Mutational analysis of an antibody Fv designed against an Endozoicomonas nucleotidyltransferase domain-containing protein

The target was a nucleotidyltransferase domain-containing protein from an unclassified Endozoicomonas, possibly a single domain of it (residues unprefixed): MFGPPEATLQQIIACLSAFTEISQAAIFGSRAIGTYRAGSDVDIVIWLTTDNPHTVARIAAALDELPTAYLFDLVDYGTITHEPLKAHIDDKAKPLILER

The starting Fv, with heavy (H:) and light (L:) chains each numbered sequentially, was: VH: QVQLTESGPGLVAPSQSLSITCTVSGFKLEYYGIHWVRQPPGKGLEWLVVITSRGYASYNSALKSRLSISKDNSKSQVFLKMNSLQTDDTAMYYCARILKEDYWGQGTTLTVSS VL: DIELTQSPATLSVTPGDSVSLSCRASQSDDPIHHWYQQKSHESPRLLIKYIKELQSGIPSRFSGSGSGTDFTLSINSVETEDFGMYFCQQNYNGQYTFGGGTKLEIK

Predicted complex (target, then binder):
Amino acid sequence: MFGPPEATLQQIIACLSAFTEISQAAIFGSRAIGTYRAGSDVDIVIWLTTDNPHTVARIAAALDELPTAYLFDLVDYGTITHEPLKAHIDDKAKPLILER
Amino acid sequence: QVQLTESGPGLVAPSQSLSITCTVSGFKLEYYGIHWVRQPPGKGLEWLVVITSRGYASYNSALKSRLSISKDNSKSQVFLKMNSLQTDDTAMYYCARILKEDYWGQGTTLTVSS
Amino acid sequence: DIELTQSPATLSVTPGDSVSLSCRASQSDDPIHHWYQQKSHESPRLLIKYIKELQSGIPSRFSGSGSGTDFTLSINSVETEDFGMYFCQQNYNGQYTFGGGTKLEIK
Repeated sequence: MFGPPEATLQQIIACLSAFTEISQAAIFGSRAIGTYRAGSDVDIVIWLTTDNPHTVARIAAALDELPTAYLFDLVDYGTITHEPLKAHIDDKAKPLILER
Repeated sequence: QVQLTESGPGLVAPSQSLSITCTVSGFKLEYYGIHWVRQPPGKGLEWLVVITSRGYASYNSALKSRLSISKDNSKSQVFLKMNSLQTDDTAMYYCARILKEDYWGQGTTLTVSS
Repeated sequence: DIELTQSPATLSVTPGDSVSLSCRASQSDDPIHHWYQQKSHESPRLLIKYIKELQSGIPSRFSGSGSGTDFTLSINSVETEDFGMYFCQQNYNGQYTFGGGTKLEIK
């Protein structure tokens, strides 16, 4: 099983692209390295231009509403304290090309 | 069988706080977001807040200073709090799961009056 | 911040008439747009999601259309069970907005 279907990827990209506070986004975790199972969560990391925690919540709400069966785990890169996770993202995350 | 049931105080004095609970059954809160929507008597629907499947909360921007939401996934309960109540907060309050499949509670009436 | 303006506020019709209810958004690029029905003393019920996707159990006389900022709910040959309130609703950037509603009432 590959990463999320192309249609789902485009939905994610379109959703994230509406947020000017996102400077970068990527898929990480099992889907970035090909170890996922069908129906696994989609792990998304975002780089934000703001510290406002309401921004993360707004983005999470928008992703939660996408017309897909997938669940999304959203991580703010700037708040990561777990060094192995940070290293995984830096090394293996698959970038999402946002539309501006 | 999906159900949502609101419970609240019914009558509250101005300047006090509202606490209402949404109890769900037939699904797990870990997989679905829950919304709160209110309807003043004879008026339209006003969205208040969502708590997502993962526990993030997005608030109506006009009301966010007065609202907070939390949930207890193990108890299948979502909790809404609203501070500094005024008479125009009098409304029917609904909890709903509205993404993918539409389910609404029957609502609970809040009256804010002396 | 999206505002939804519904028109008309009240629509008085005879059963058998065909009607269109309008919803205009103050701005929108890619809205998630839905229509709800609310009968007297009931909770709202989803009729149409994603502009035109008719929900299970909703009669085919209901349809939705629109794009950009202009959206329409159409009812072909109104039946007596259709009287009540109709609300449009959009999701945009984690904000959820309802229109003010259109009351469909018997003439």

All structures and binding outcomes were computed predictions, with no experimental measurements behind them.

The first trial combined H:H35S and H:Y56D, which modeling suggested greatly loosened binding relative to the parent sequence, the best design at that stage. In CDR-H1, H:H35 had hydrogen-bonded to target E65. In CDR-H2, H:Y56 had lain against helical V56, A57 and A60 and hydrogen-bonded to the L74 backbone. The variant could not be placed reliably. Both replacements were shorter, and aspartate probably suited the nonpolar patch poorly, but their effects were not separable.

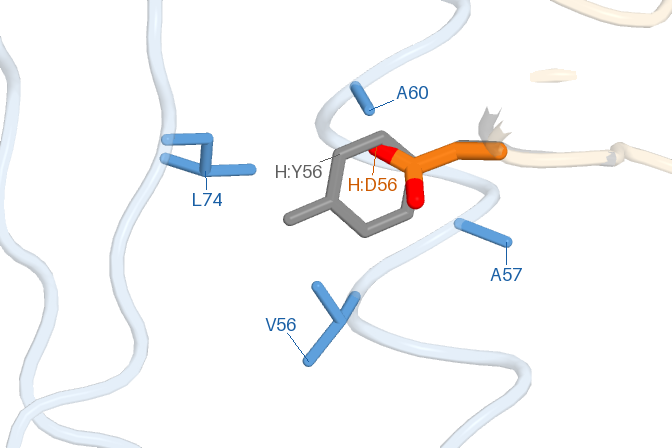
H:Y56D overlaid on the earlier pose near V56, A57, A60 and L74, with the old side chain gray, the new one orange and target residues blue. Only one of the repeated predictions is pictured each time, with dashes for its possible hydrogen bonds; the text counts only contacts that most of the models share.

In the second trial, H:Y31R with H:S53Y appeared highly detrimental to predicted binding. H:Y31 of CDR-H1 had rested on L71, while H:S53 of CDR-H2 had hydrogen-bonded to D64 through both backbone and side chain. No dependable pose emerged. Tyrosine may have been too bulky for the serine's close polar contact, although the arginine could also have contributed.

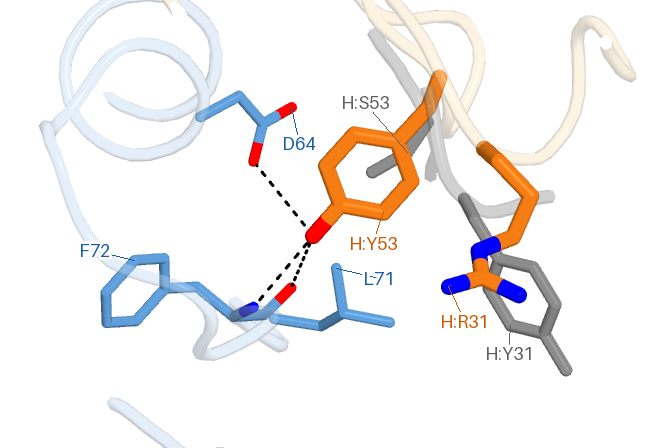
H:S53Y and H:Y31R with D64, L71 and F72.

When H:R54F was introduced in the third trial, predicted binding declined sharply. This CDR-H2 arginine had formed salt bridges with D41 and D73 and leaned on L71. Phenylalanine could offer nonpolar contact but no charge to pair with the two carboxylates, which probably explained why the binding mode became uncertain.

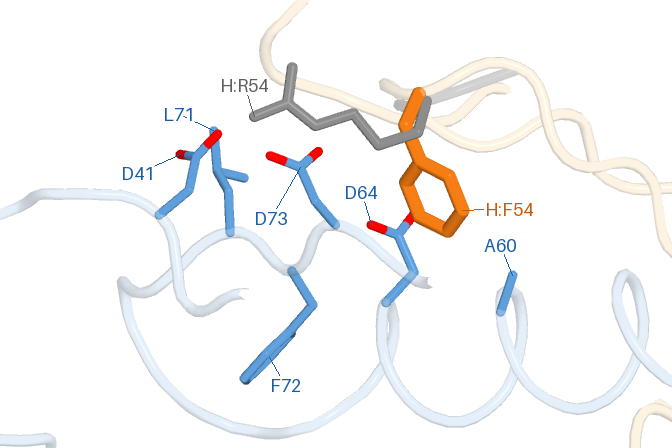
H:R54F overlaid on the earlier pose near D41, L71 and D73.

Model output for the fourth trial, H:Y31L with L:Y96R, indicated impaired binding. H:Y31 had contacted L71, and L:Y96 of CDR-L3 had both packed against and hydrogen-bonded to E65. Leucine remained hydrophobic and arginine could in principle pair with glutamate, yet no reliable complex was obtained. Chemical complementarity alone was apparently insufficient, though either mutation could have been responsible.

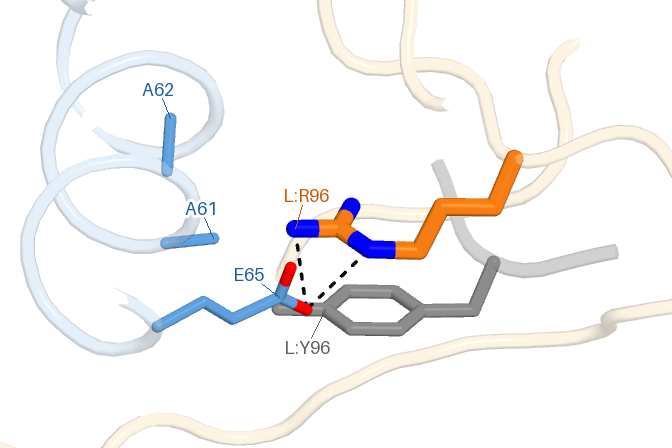
L:Y96R with A61, A62 and E65.

For the fifth trial's variant, H:L99S with L:G94D, the interface was predicted to bind far worse. H:L99 of CDR-H3 had packed against E65, and L:G94 of CDR-L3 had only grazed R58, A61 and A62. The pose was unresolved. Serine may have given up useful packing, or aspartate may have crowded the helix where glycine needed little room.

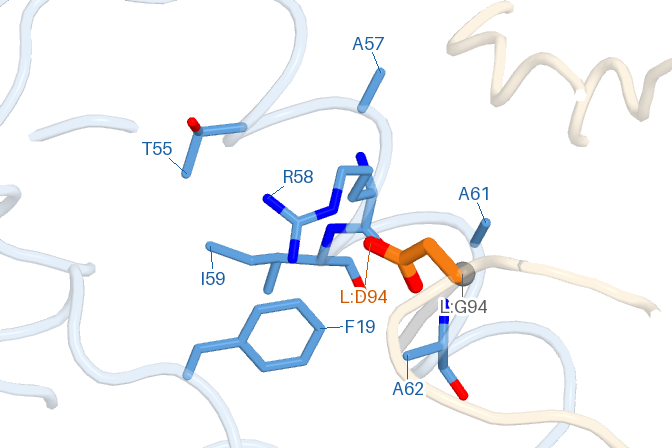
L:G94D overlaid on the earlier pose near R58, A61 and A62.

In the sixth trial, H:S53D appeared to impair modeled binding severely. The serine hydroxyl had hydrogen-bonded to D64, and its replacement put a carboxylate where it would face another. Charge repulsion and loss of the hydrogen-bond donor were plausible reasons that no convincing pose was found.

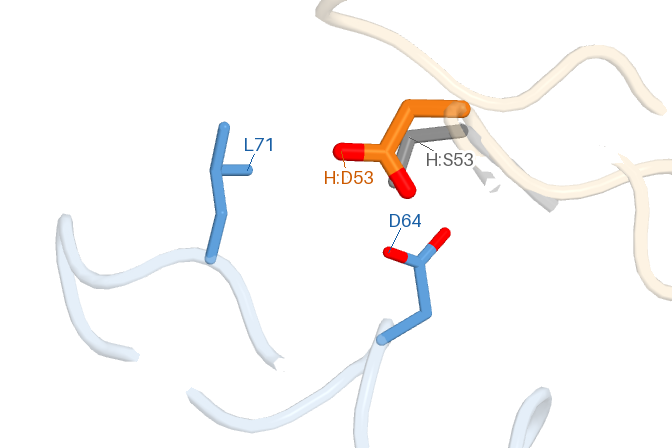
H:S53D overlaid on the earlier pose near D64 and L71.

Modeling in the seventh trial suggested that H:Y56F greatly loosened binding. Phenylalanine retained the ring that had covered V56, A57 and A60 but lacked the hydroxyl that had reached the L74 backbone. That so small a change left the Fv without a settled position implied that this hydrogen bond helped to anchor CDR-H2.

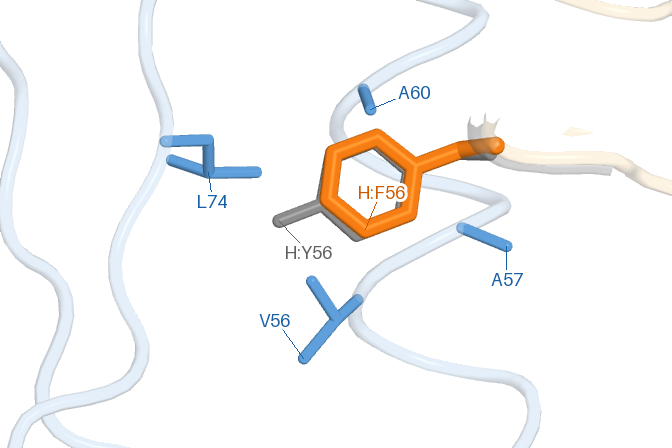
H:Y56F with V56, A57, A60 and L74.

In the eighth trial, H:G33S with L:N93D appeared strongly detrimental to predicted binding. H:G33 of CDR-H1 had made only marginal contact with D64. L:N93 of CDR-L3 had rested against F19 and hydrogen-bonded through its backbone to R58. The variant had no trustworthy pose. A charge beside the F19 ring may have been unfavorable, but the added serine side chain could not be excluded as a cause.

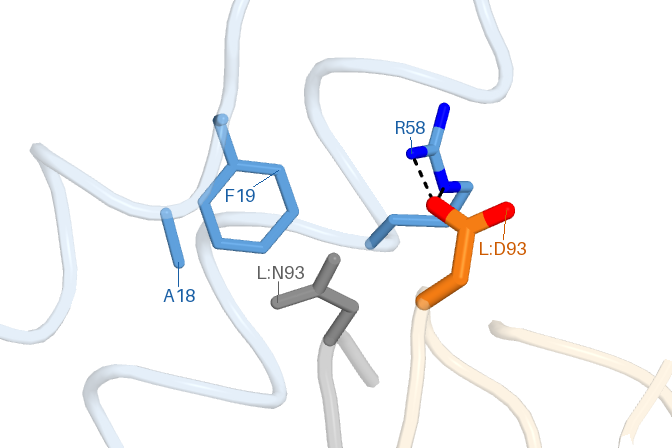
L:N93D with A18, F19 and R58.

When L:N93H was introduced in the ninth trial, predicted binding improved. Histidine preserved the F19 contact and the backbone hydrogen bond to R58, and additionally packed against A18 and hydrogen-bonded to its backbone. The imidazole ring, offering both a flat face and a polar nitrogen, seemed to suit this helix end better than the smaller amide. The variant became the parent sequence.

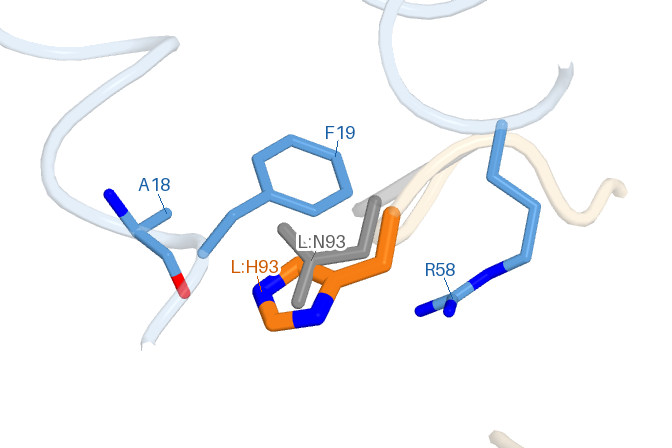
L:N93H with A18, F19 and R58.

Model output for the tenth trial, H:Y31D with H:Y56F, showed greatly impaired binding. The mutations removed the ring resting on L71 and the hydroxyl bonded to the L74 backbone, and the complex could not be modeled with confidence. Because H:Y56F had already been damaging alone, little could be inferred about H:Y31D.

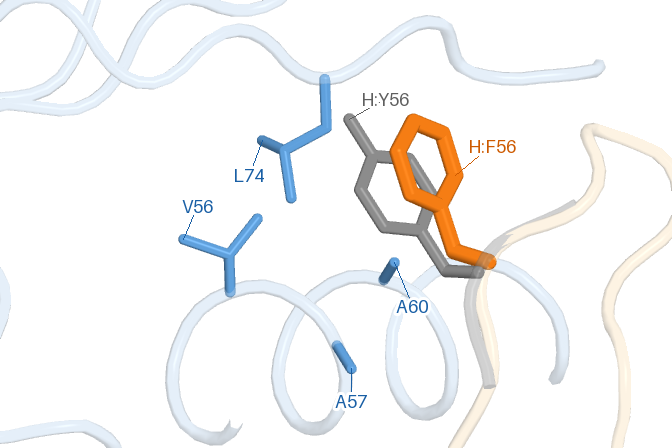
H:Y56F overlaid on the earlier pose near V56, A57, A60 and L74.

For the H:Y31D single variant of the eleventh trial, the interface was predicted to bind much worse. A short, charged side chain replaced the aromatic ring beside hydrophobic L71. Reduced packing might have mattered in this background, but without a reliable pose the cause remained open.

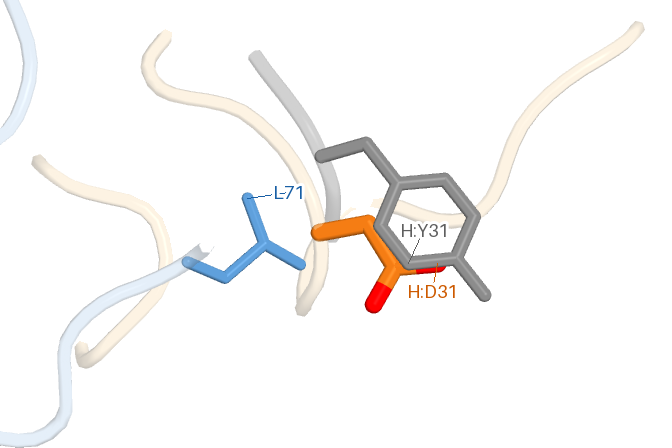
H:Y31D with L71.

In the twelfth trial, H:Y31D with L:Y50R appeared to weaken modeled binding greatly. Both tyrosines had provided packing, H:Y31 against L71 and L:Y50 of CDR-L2 against P67. The placement of the Fv was again uncertain. H:Y31D alone could account for the loss, so the trial showed only that the arginine did not compensate for it.

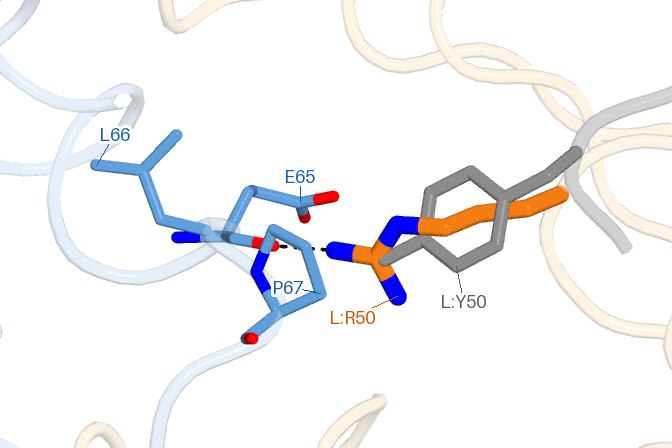
L:Y50R with E65, L66 and P67.

Modeling in the thirteenth trial suggested that H:Y31D with L:N91S greatly tightened binding. H:D31 packed on L71, as the tyrosine had. In CDR-L3, L:N91 had both packed against and hydrogen-bonded to E65, whereas serine kept only the hydrogen bond. Comparison with H:Y31D alone showed that L:N91S made the difference in this background, although it was never tested by itself. A compact hydroxyl may have accommodated the glutamate more easily, but the contacts did not explain the size of the gain. Both mutations entered the parent sequence.

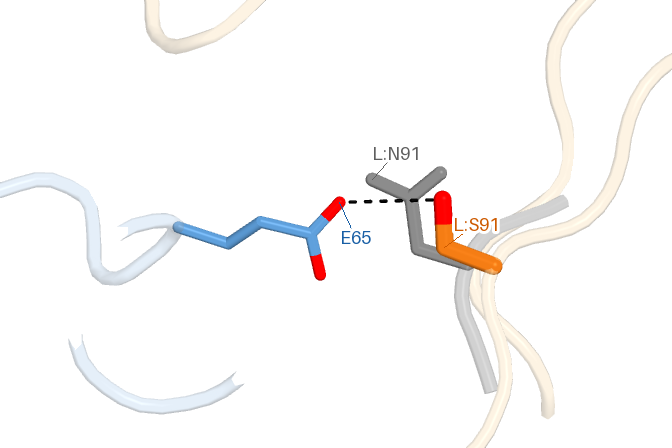
L:N91S with E65.

In the fourteenth trial, H:Y56H with L:G94T appeared highly detrimental to predicted binding, and no secure pose was obtained. Histidine was probably too short to reproduce the tyrosine's bond to the L74 backbone while covering V56, A57 and A60. Branched threonine may also have been difficult to fit where L:G94 had skimmed R58, A61 and A62.

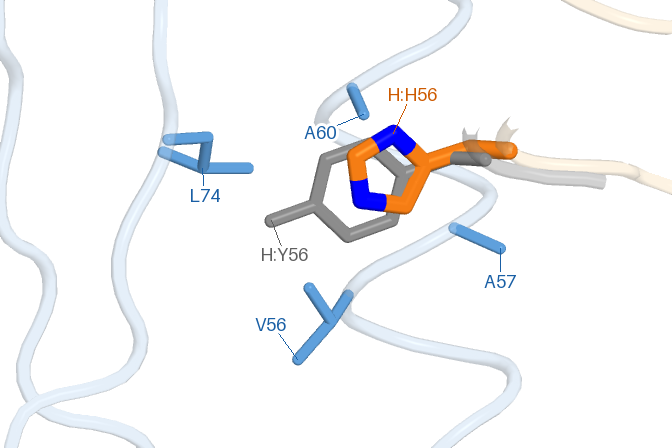
H:Y56H with V56, A57, A60 and L74.

When H:G33S and H:T52L were introduced in the fifteenth trial, predicted binding declined. H:S33 formed a hydrogen bond to D64, which glycine had scarcely reached, and H:L52 in CDR-H2 retained the threonine's packing on A60, A61 and D64. H:K100 gained hydrogen bonds to the D64 and L66 backbones, and L:S91 gained packing on E65. However, H:S53 lost both hydrogen bonds to D64, and H:R54 lost contact with L71. The added bulk may have shifted CDR-H2, costing more than the new contacts repaid.

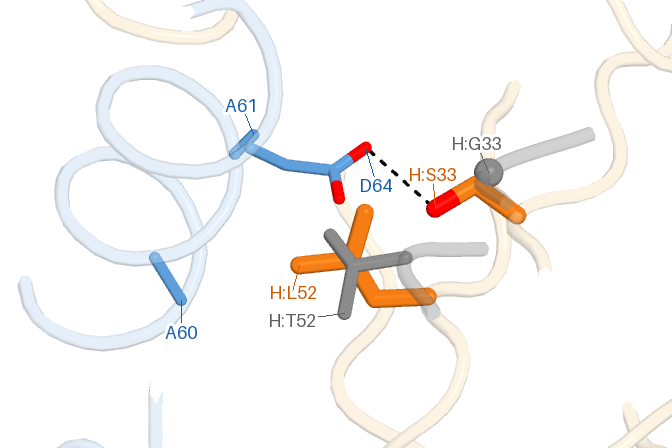
H:T52L and H:G33S with A60, A61 and D64.

Model output for L:H93D, the sixteenth trial, indicated severely impaired binding. Aspartate lacked the ring that had lain against A18 and F19 and could not donate a side-chain hydrogen bond to the A18 backbone. The variant could not be positioned reliably, echoing the eighth trial and suggesting that this site disfavored a carboxylate despite the nearby R58.

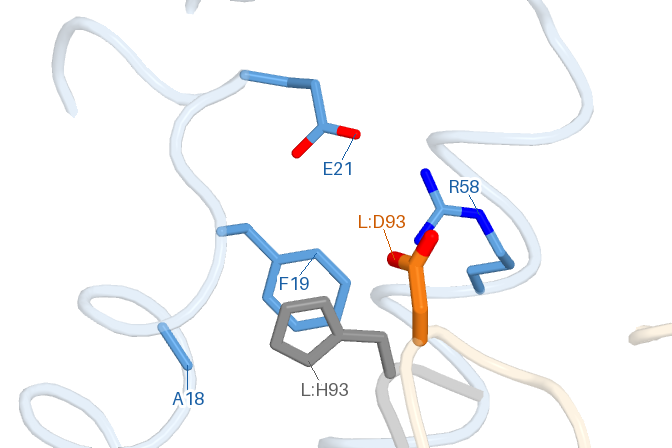
L:H93D overlaid on the earlier pose near A18, F19, E21 and R58.

For the seventeenth trial's variant, H:L99P with L:Y50R, the interface was predicted to bind better. Proline maintained the leucine's packing on E65. L:Y50 had by then only brushed E65, whereas arginine hydrogen-bonded to its backbone and packed on P67. Elsewhere, H:S58 met R58, H:K100 met E65 and the H:Y59 backbone hydrogen-bonded to target H54, while H:T52 lost contact with D64. Proline may have stiffened CDR-H3 and arginine supplied a long-reaching donor, but neither could be credited separately. Both were carried into the parent sequence.

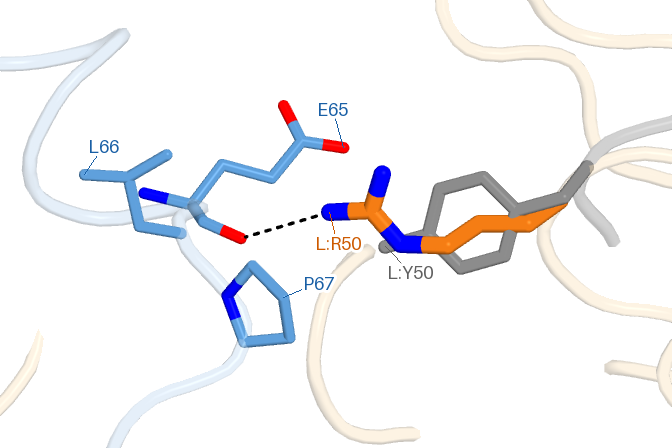
L:Y50R with E65, L66 and P67.

In the eighteenth trial, H:T52A appeared to impair predicted binding greatly. Threonine had fitted against A60 and A61, and alanine left no well-defined pose. Since these small target residues offered little protruding surface, the binder's side chain probably had to be large enough to fill the gap.

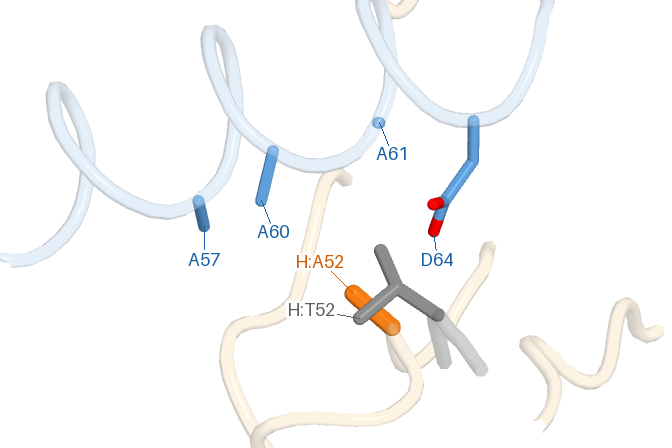
H:T52A with A57, A60, A61 and D64.

The best design came from the seventeenth trial and carried H:Y31D, H:L99P, L:Y50R, L:N91S and L:N93H. It had a confidently modeled interface and was predicted to bind far better than the starting Fv.

Its sequence was: VH: QVQLTESGPGLVAPSQSLSITCTVSGFKLEDYGIHWVRQPPGKGLEWLVVITSRGYASYNSALKSRLSISKDNSKSQVFLKMNSLQTDDTAMYYCARIPKEDYWGQGTTLTVSS VL: DIELTQSPATLSVTPGDSVSLSCRASQSDDPIHHWYQQKSHESPRLLIKRIKELQSGIPSRFSGSGSGTDFTLSINSVETEDFGMYFCQQSYHGQYTFGGGTKLEIK

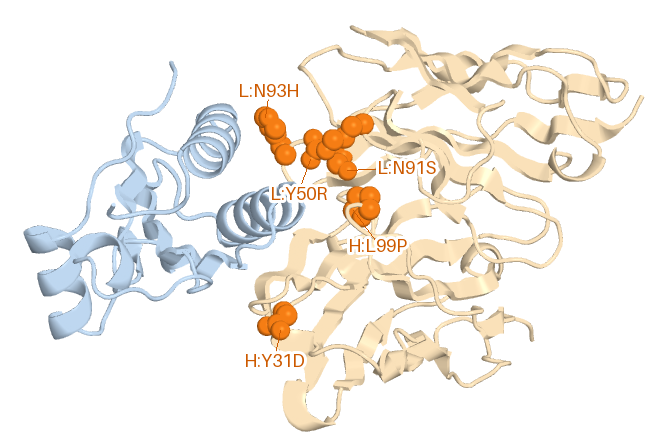
The final complex, with the target pale blue, the binder pale orange and side chains differing from the start as orange spheres.

Overall, the predictions favored a CDR-H2 that matched the target closely: arginine at H:54 for D41 and D73, tyrosine at H:56 for the V56, A57 and A60 patch and the L74 backbone, a small hydroxyl at H:53 for D64, and threonine at H:52 against A60 and A61. Around E65, the favored design supplied hydrogen bonds from L:H34, L:S91 and L:R50 and packing from H:P99 and H:K100, with the lysine also reaching the L66 and T68 backbones. At A18 and F19, a polar ring at L:93 was preferred.

The predictions disfavored aspartate at H:53 or L:93, loss of the H:54 charge or H:56 hydroxyl, and alanine at H:52. Larger residues at H:33 and L:94 were also suspect, though tested only in pairs. Aspartate at H:31 was favored only alongside L:S91, so it could not be recommended on its own.